The target is a DUF460 domain-containing protein from a Candidatus Aenigmatarchaeota archaeon, possibly a single domain of it: MKTGERQILIGGIDVGLHTSIALLDLSGEIVCLDTLVHPKNSQTLDHMMDCGNVLIMSTDRAKPPSQMKKLASSISAKMILPAKNMTKKKKRLLILDFLEEEIKMNDHEKSALASAIFAYKKFRPSFKKLQDRLEKDKKPHEFERLRNELFLKMVKDINRPFRK

The starting binder is a nanobody: QVQLQESGGGLVQAGGSLRLSCAASGRTSNYAVMGWFRQAPGTEREFVAAINRANGRTYYADSVKGRFTISIDKAKNTVYLQMNSLKPEDTAVYYCAAALSWSNFDGILYWGQGTQVTVSS

Predicted starting complex, target first:
Amino acid sequence: MKTGERQILIGGIDVGLHTSIALLDLSGEIVCLDTLVHPKNSQTLDHMMDCGNVLIMSTDRAKPPSQMKKLASSISAKMILPAKNMTKKKKRLLILDFLEEEIKMNDHEKSALASAIFAYKKFRPSFKKLQDRLEKDKKPHEFERLRNELFLKMVKDINRPFRK
Amino acid sequence: QVQLQESGGGLVQAGGSLRLSCAASGRTSNYAVMGWFRQAPGTEREFVAAINRANGRTYYADSVKGRFTISIDKAKNTVYLQMNSLKPEDTAVYYCAAALSWSNFDGILYWGQGTQVTVSS
Repeated sequence: MKTGERQILIGGIDVGLHTSIALLDLSGEIVCLDTLVHPKNSQTLDHMMDCGNVLIMSTDRAKPPSQMKKLASSISAKMILPAKNMTKKKKRLLILDFLEEEIKMNDHEKSALASAIFAYKKFRPSFKKLQDRLEKDKKPHEFERLRNELFLKMVKDINRPFRK
Repeated sequence: QVQLQESGGGLVQAGGSLRLSCAASGRTSNYAVMGWFRQAPGTEREFVAAINRANGRTYYADSVKGRFTISIDKAKNTVYLQMNSLKPEDTAVYYCAAALSWSNFDGILYWGQGTQVTVSS
């Protein structure tokens, strides 16, 4: 990790009395998967900020809870949400496909992780396309930097106010 | 499907030093934390040290604070435990471990086979 720079992260959250947080880096590695018991919003924010710079937040609900909206607003994170509430089956299949094995975790952590994966998958095709292009151009060492720049551009366009 | 391979164990005199290594192979995206546990004969396996792979944050058992240092070479997927000022009570089999998160560390996903550390008087 570079000195003076925080790692860019994509987050999924399951807010409630037990609040679970899943954070992925841009290579799809799990940085954080934790449950906080009865946290204040400030405790949740501190926990996420300790892990890195969370630019995207997601949840398994099509209509995010007000607590999640407040958390995202507090760190200026953009939201990526499913078109409809995720079923238990959908969450299980997202996790299984992503990890390529069944791993034991509580339902709140499954919801948080499935949400992070859902959001991450919105960017993965663009990352793959960039990676393939750089390999063809014999510049694979530029991938991490250019992927981060591409991600920042894509995030900037999420929920961008403008007339349809 | 992560496999953990420890190395660096051995016999050392009290006050000496050893450096343990744990190389991870397979799919590394399945866990966020790597660390070390140890077990002496007739005792329960106990936590020693852990590091978060992404941000480098470290945790230590009170019994090793100031003497042991955990670090990671992310490019090699290898975690190191530098053990200084070793005492006979540090004698144990040291196991590398990997988990999804800190809050689930008691739910370890992967264990290494262990490496023996023996500290003589």

The site includes a target strand from Val31 to Asp34, helical residues such as His47, Cys51 and Leu99, and a loop from Glu100 to Asn106. Numbering runs sequentially along each chain, without an antibody scheme. All structures and shifts in binding here are computed predictions, unconfirmed by measurement.

The starting nanobody has no reliable placement on the target, so what do Ala32Ile in CDR1 and Leu100Val in CDR3 do? The pair ranks better and becomes the running best. Ile32 rests on target Ile30, Val31 and Cys32, and Val100 on target Leu33 and Ile103. Branched hydrocarbon plausibly suits these nonpolar surfaces, though the credit cannot be divided.

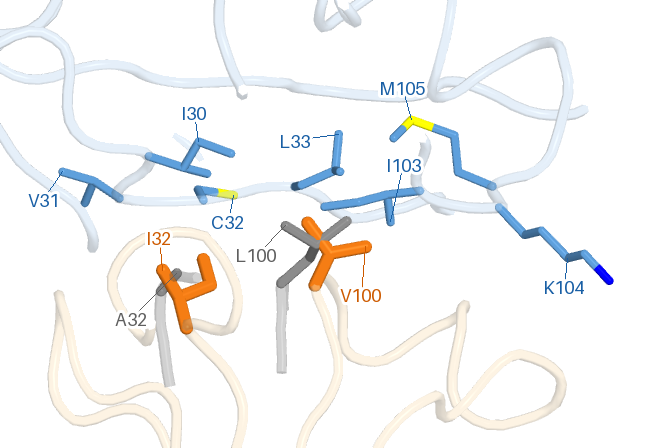
Ala32Ile and Leu100Val near target Ile30 to Leu33 and Ile103, with old side chains gray, new ones orange and target residues blue. Dashes in these pictures mark polar contacts in a single prediction; the text goes by what most predictions agree on, which may be fewer bonds.

Trp102 in CDR3 only grazes target Leu33 and Asp34, so how does Trp102Leu fare? It ranks far worse, and the pose becomes uncertain. Such light contact does not explain the loss.

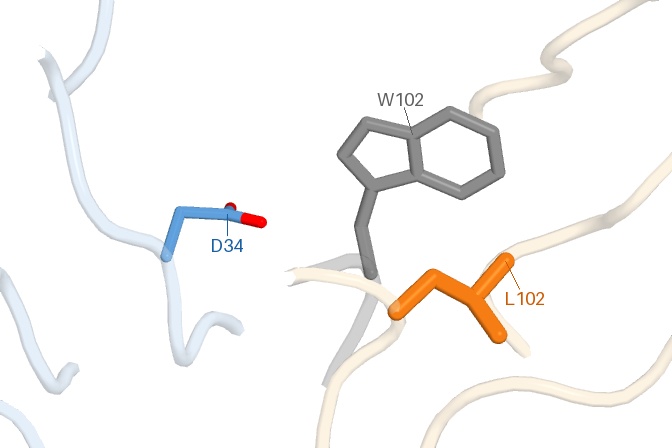
Trp102Leu beside target Asp34.

What about Val100Ile, which adds a carbon where the binder meets target Leu33 and Ile103? This comes out behind in the prediction, with no dependable pose. The spot may be sensitive to side-chain shape.

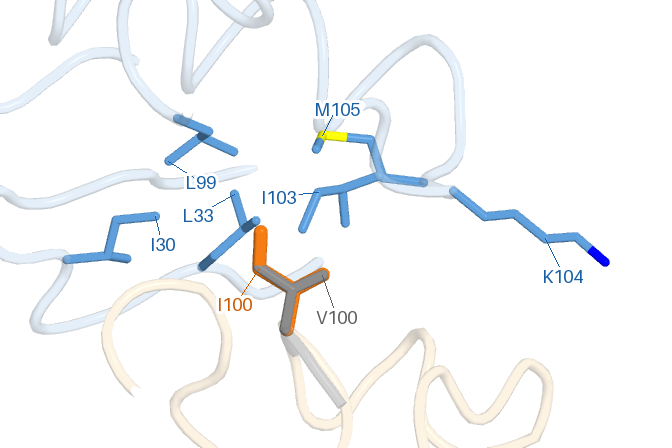
Val100Ile near target Leu33 and Ile103.

Asn30 in CDR1 hydrogen-bonds to target Glu101 and the Leu99 backbone, and lies against Leu99 and Ile103. What if Asn30Val joins Val100Lys, at the Leu33 and Ile103 contact? The design ranks worse and has no settled placement. Removing an amide or putting charge on a greasy patch could each be responsible.

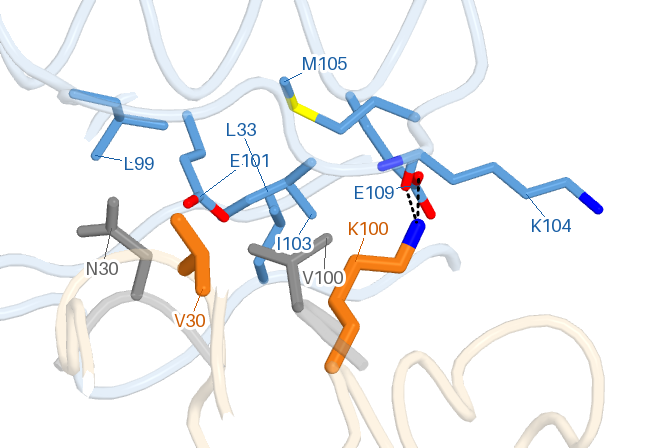
Asn30Val and Val100Lys near target Leu33, Leu99, Glu101 and Ile103.

And Asn30Gly alone, removing the side chain that meets target Leu99, Glu101 and Ile103? It falls far behind in the prediction, without a credible pose. Glycine probably sacrifices both bonding and packing, and may loosen the loop.

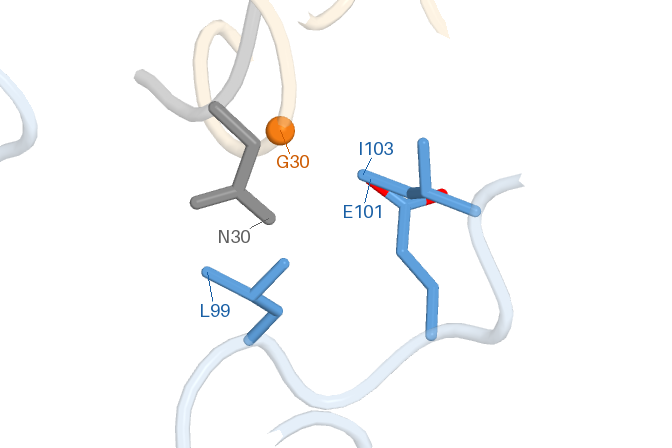
Asn30Gly laid onto the earlier design's pose, near target Leu99, Glu101 and Ile103.

What happens with Asn30Ser at that same contact, plus Ala54Gly in CDR2, where alanine touches target Val31? The result ranks far worse, its placement unclear. Serine may be too short to stand in for asparagine, but the lost methyl could also matter.

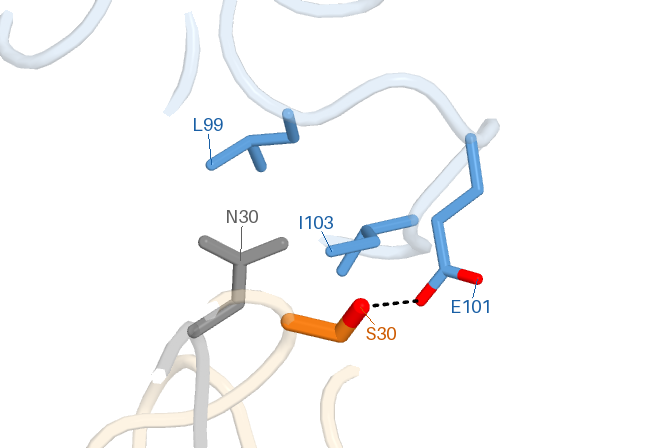
Asn30Ser near target Leu99, Glu101 and Ile103.

Asn104 in CDR3 hydrogen-bonds to the backbone of target Lys104. Where does Asn104Leu leave us? Far behind in the prediction, and without a trustworthy pose. Leucine cannot make that bond, and its shape may fit poorly.

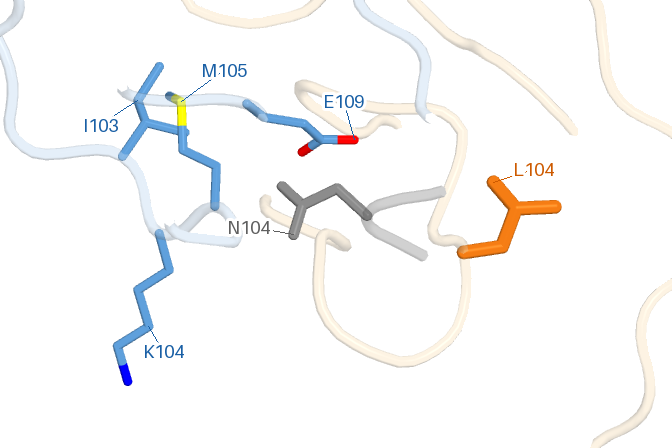
Asn104Leu laid onto the earlier design's pose, near target Lys104 and Met105.

Asn55 in CDR2 just brushes target Val31 and Cys51, so what comes of Asn55Ile? It ranks better and is carried forward. Ile55 settles against Cys51, and binder Arg57 gains a salt bridge to target Asp34. A nonpolar side chain likely complements cysteine better than an amide does.

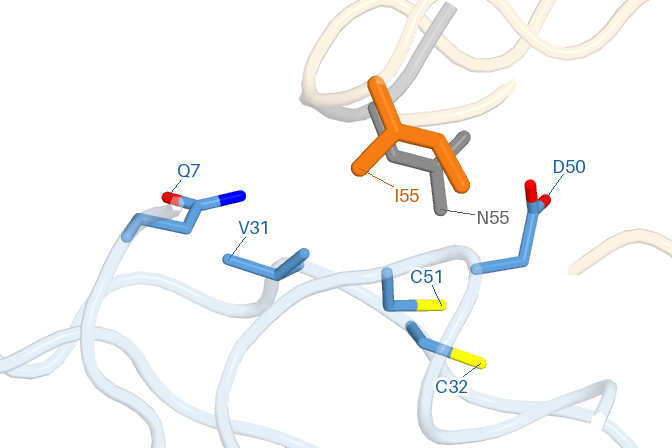
Asn55Ile near target Val31 and Cys51.

Arg27 in CDR1 packs and pairs charges with target Glu100 and bonds to the Leu99 backbone. How does Arg27Gly do alongside Asn104Lys, at the Lys104 backbone contact? This round ranks far worse, leaving the pose in doubt. The lost salt bridge and a lysine beside a target lysine are both suspects.

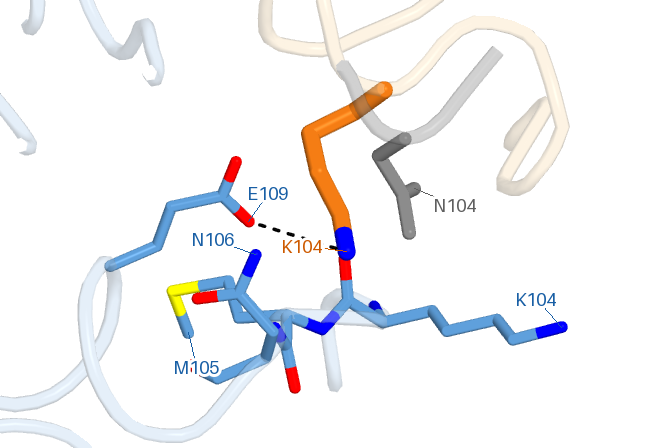
Asn104Lys near target Lys104, Met105 and Glu109.

Now what of Asn30His, by target Leu99, Glu101 and Ile103, with Ile55Arg, on Cys51? Together they come out far behind in the prediction, and no firm pose emerges. Histidine may not reproduce asparagine's geometry, or arginine may spoil a nonpolar contact.

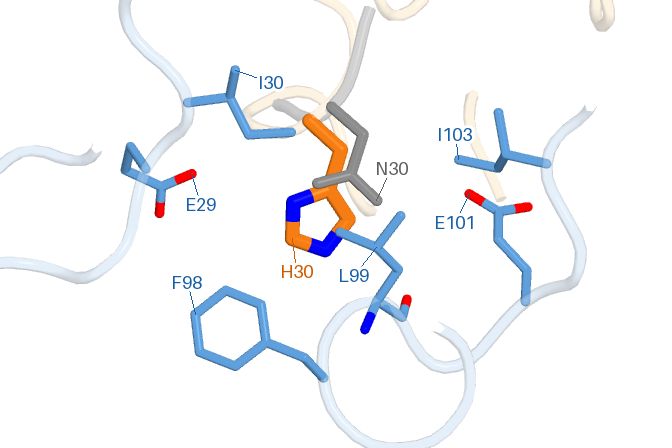
Asn30His near target Leu99, Glu101 and Ile103.

Binder Ala54 sits on target Val31, so what follows from Ala54Arg? It comes out ahead in the prediction and becomes the running best. Arg54 keeps Val31, forms a salt bridge with target Asp25, and hydrogen-bonds to Gln7 and the Ile30 backbone. Its length apparently brings polar partners within reach. Elsewhere, binder Arg57 and Asn104 gain packing against target His47 and Met105 respectively, while Arg27 loses its packing against Glu100.

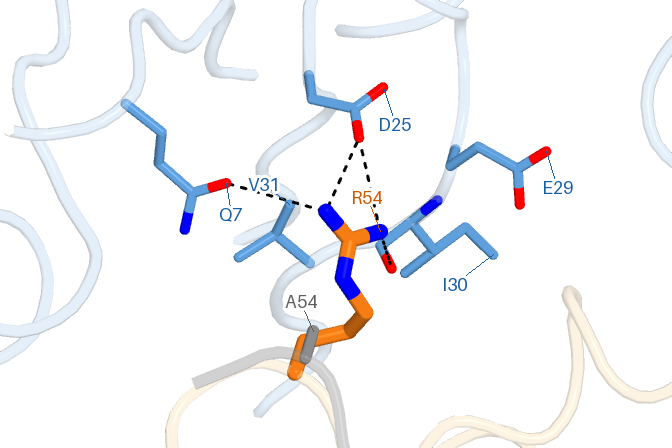
Ala54Arg near target Gln7, Asp25, Ile30 and Val31.

Trp102 still only skims target Leu33 and Asp34, and binder Ile108 has no lasting target contact. What do Trp102Leu and Ile108Ala do together? They rank better, and both stay. Their own contacts are unchanged and offer no explanation, though binder Ser103 gains a hydrogen bond to target Asn106, Arg27 bonds to the Leu99 backbone, and Arg54 releases Gln7. Ala108 or the changed CDR2 may account for the contrast with Trp102Leu alone.

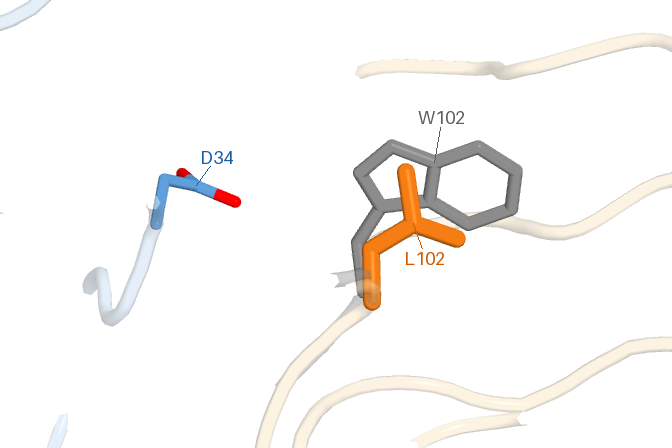
Trp102Leu beside target Asp34.

Arg27 holds target Glu100 and nearby backbone, while Asn104 now touches Met105 and bonds to Glu109 and the Lys104 backbone. What about Arg27Tyr with Asn104Gln? The combination ranks worse. Tyr27 finds no steady partner, and Gln104 lies against Lys104 and Met105 without hydrogen bonds. The missing salt bridge is a plausible, unisolated cause.

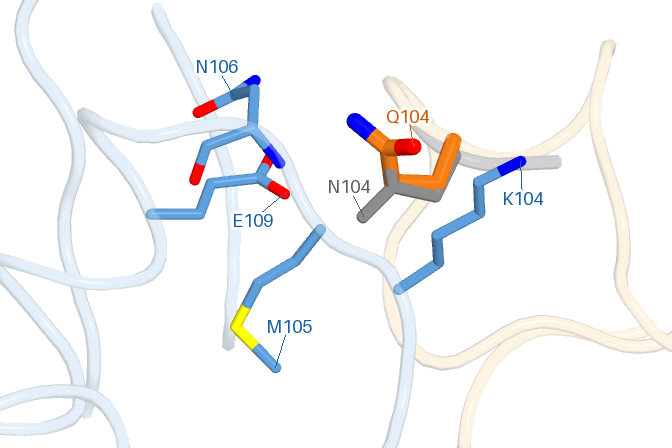
Asn104Gln near target Lys104, Met105 and Glu109.

Arg54 engages target Asp25, Ile30 and Val31, and Val100 touches Leu33, Ile103 and Met105. How do Arg54Gly and Val100Leu compare? They land far behind in the prediction. Gly54 loses steady contact while Leu100 keeps valine's partners, which points toward the missing arginine without proving it. Binder Tyr31 also loses target Glu101 and Ile103, which binder Tyr110 and Leu109 pick up.

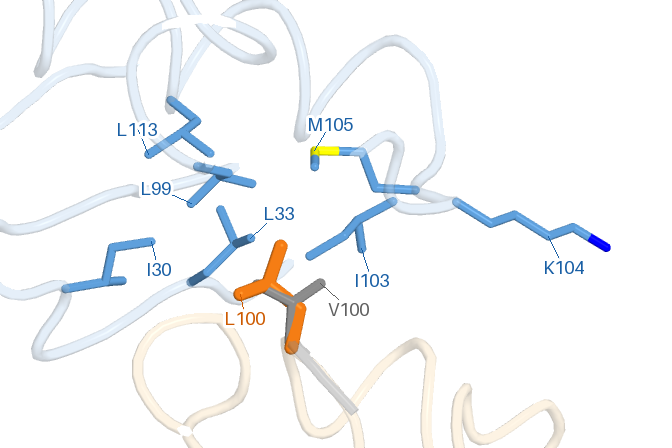
Val100Leu near target Leu33, Ile103 and Met105.

Asn104 contacts target Lys104, Met105 and Glu109, whereas binder Gly107 has no regular partner. What do Asn104Val and Gly107Asp bring? They come out ahead in the prediction and are kept. Val104 nestles against Lys104 and Met105, and Asp107 packs and forms a salt bridge with Lys104, though Asn30 stops packing against Leu99. The new charge pair may outweigh the lost hydrogen bonds, or compact valine may fit where leucine did not.

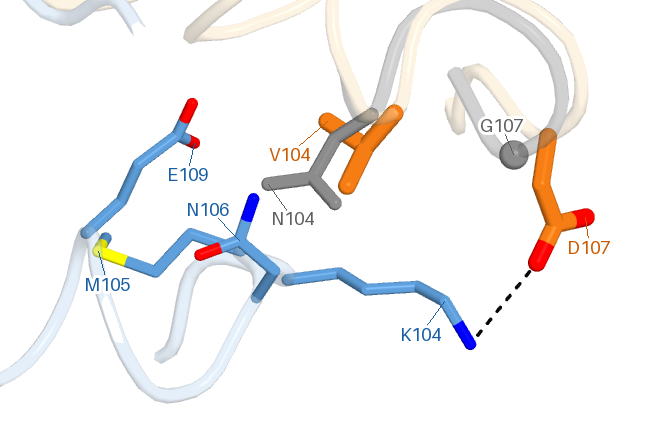
Asn104Val and Gly107Asp near target Lys104, Met105 and Glu109.

That design is the overall best, ranking far better than the start, with a confidently predicted interface: QVQLQESGGGLVQAGGSLRLSCAASGRTSNYIVMGWFRQAPGTEREFVAAINRRIGRTYYADSVKGRFTISIDKAKNTVYLQMNSLKPEDTAVYYCAAAVSLSVFDDALYWGQGTQVTVSS

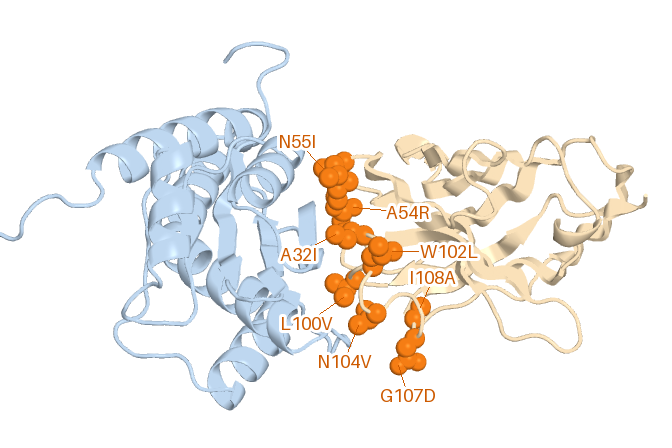
The final complex, with target pale blue, binder pale orange and side chains that differ from the start as orange spheres.

So what does this target want? The predictions favor a nonpolar center: binder Ile32 on target Ile30 and Cys32, Ile55 on Cys51, Val100 on Leu33, Ile103 and Met105, and Val104 on Lys104 and Met105. Around it they favor complementary charges, with binder Arg27 at target Glu100, Arg54 at Glu29 in the final model, Arg57 at Asp34 and Asp50, and Asp107 at Lys104. Binder Asn30 and Tyr31 supply hydrogen bonds to target Glu101, and Ser101 and Ser103 to Glu109.

They disfavor glycine at binder position 30, isoleucine at 100 and leucine at 104. Less certainly, since those replacements came in pairs, they argue against other substitutes for Asn30, removing Arg27 or Arg54, and positive charge at 55, 100 or 104.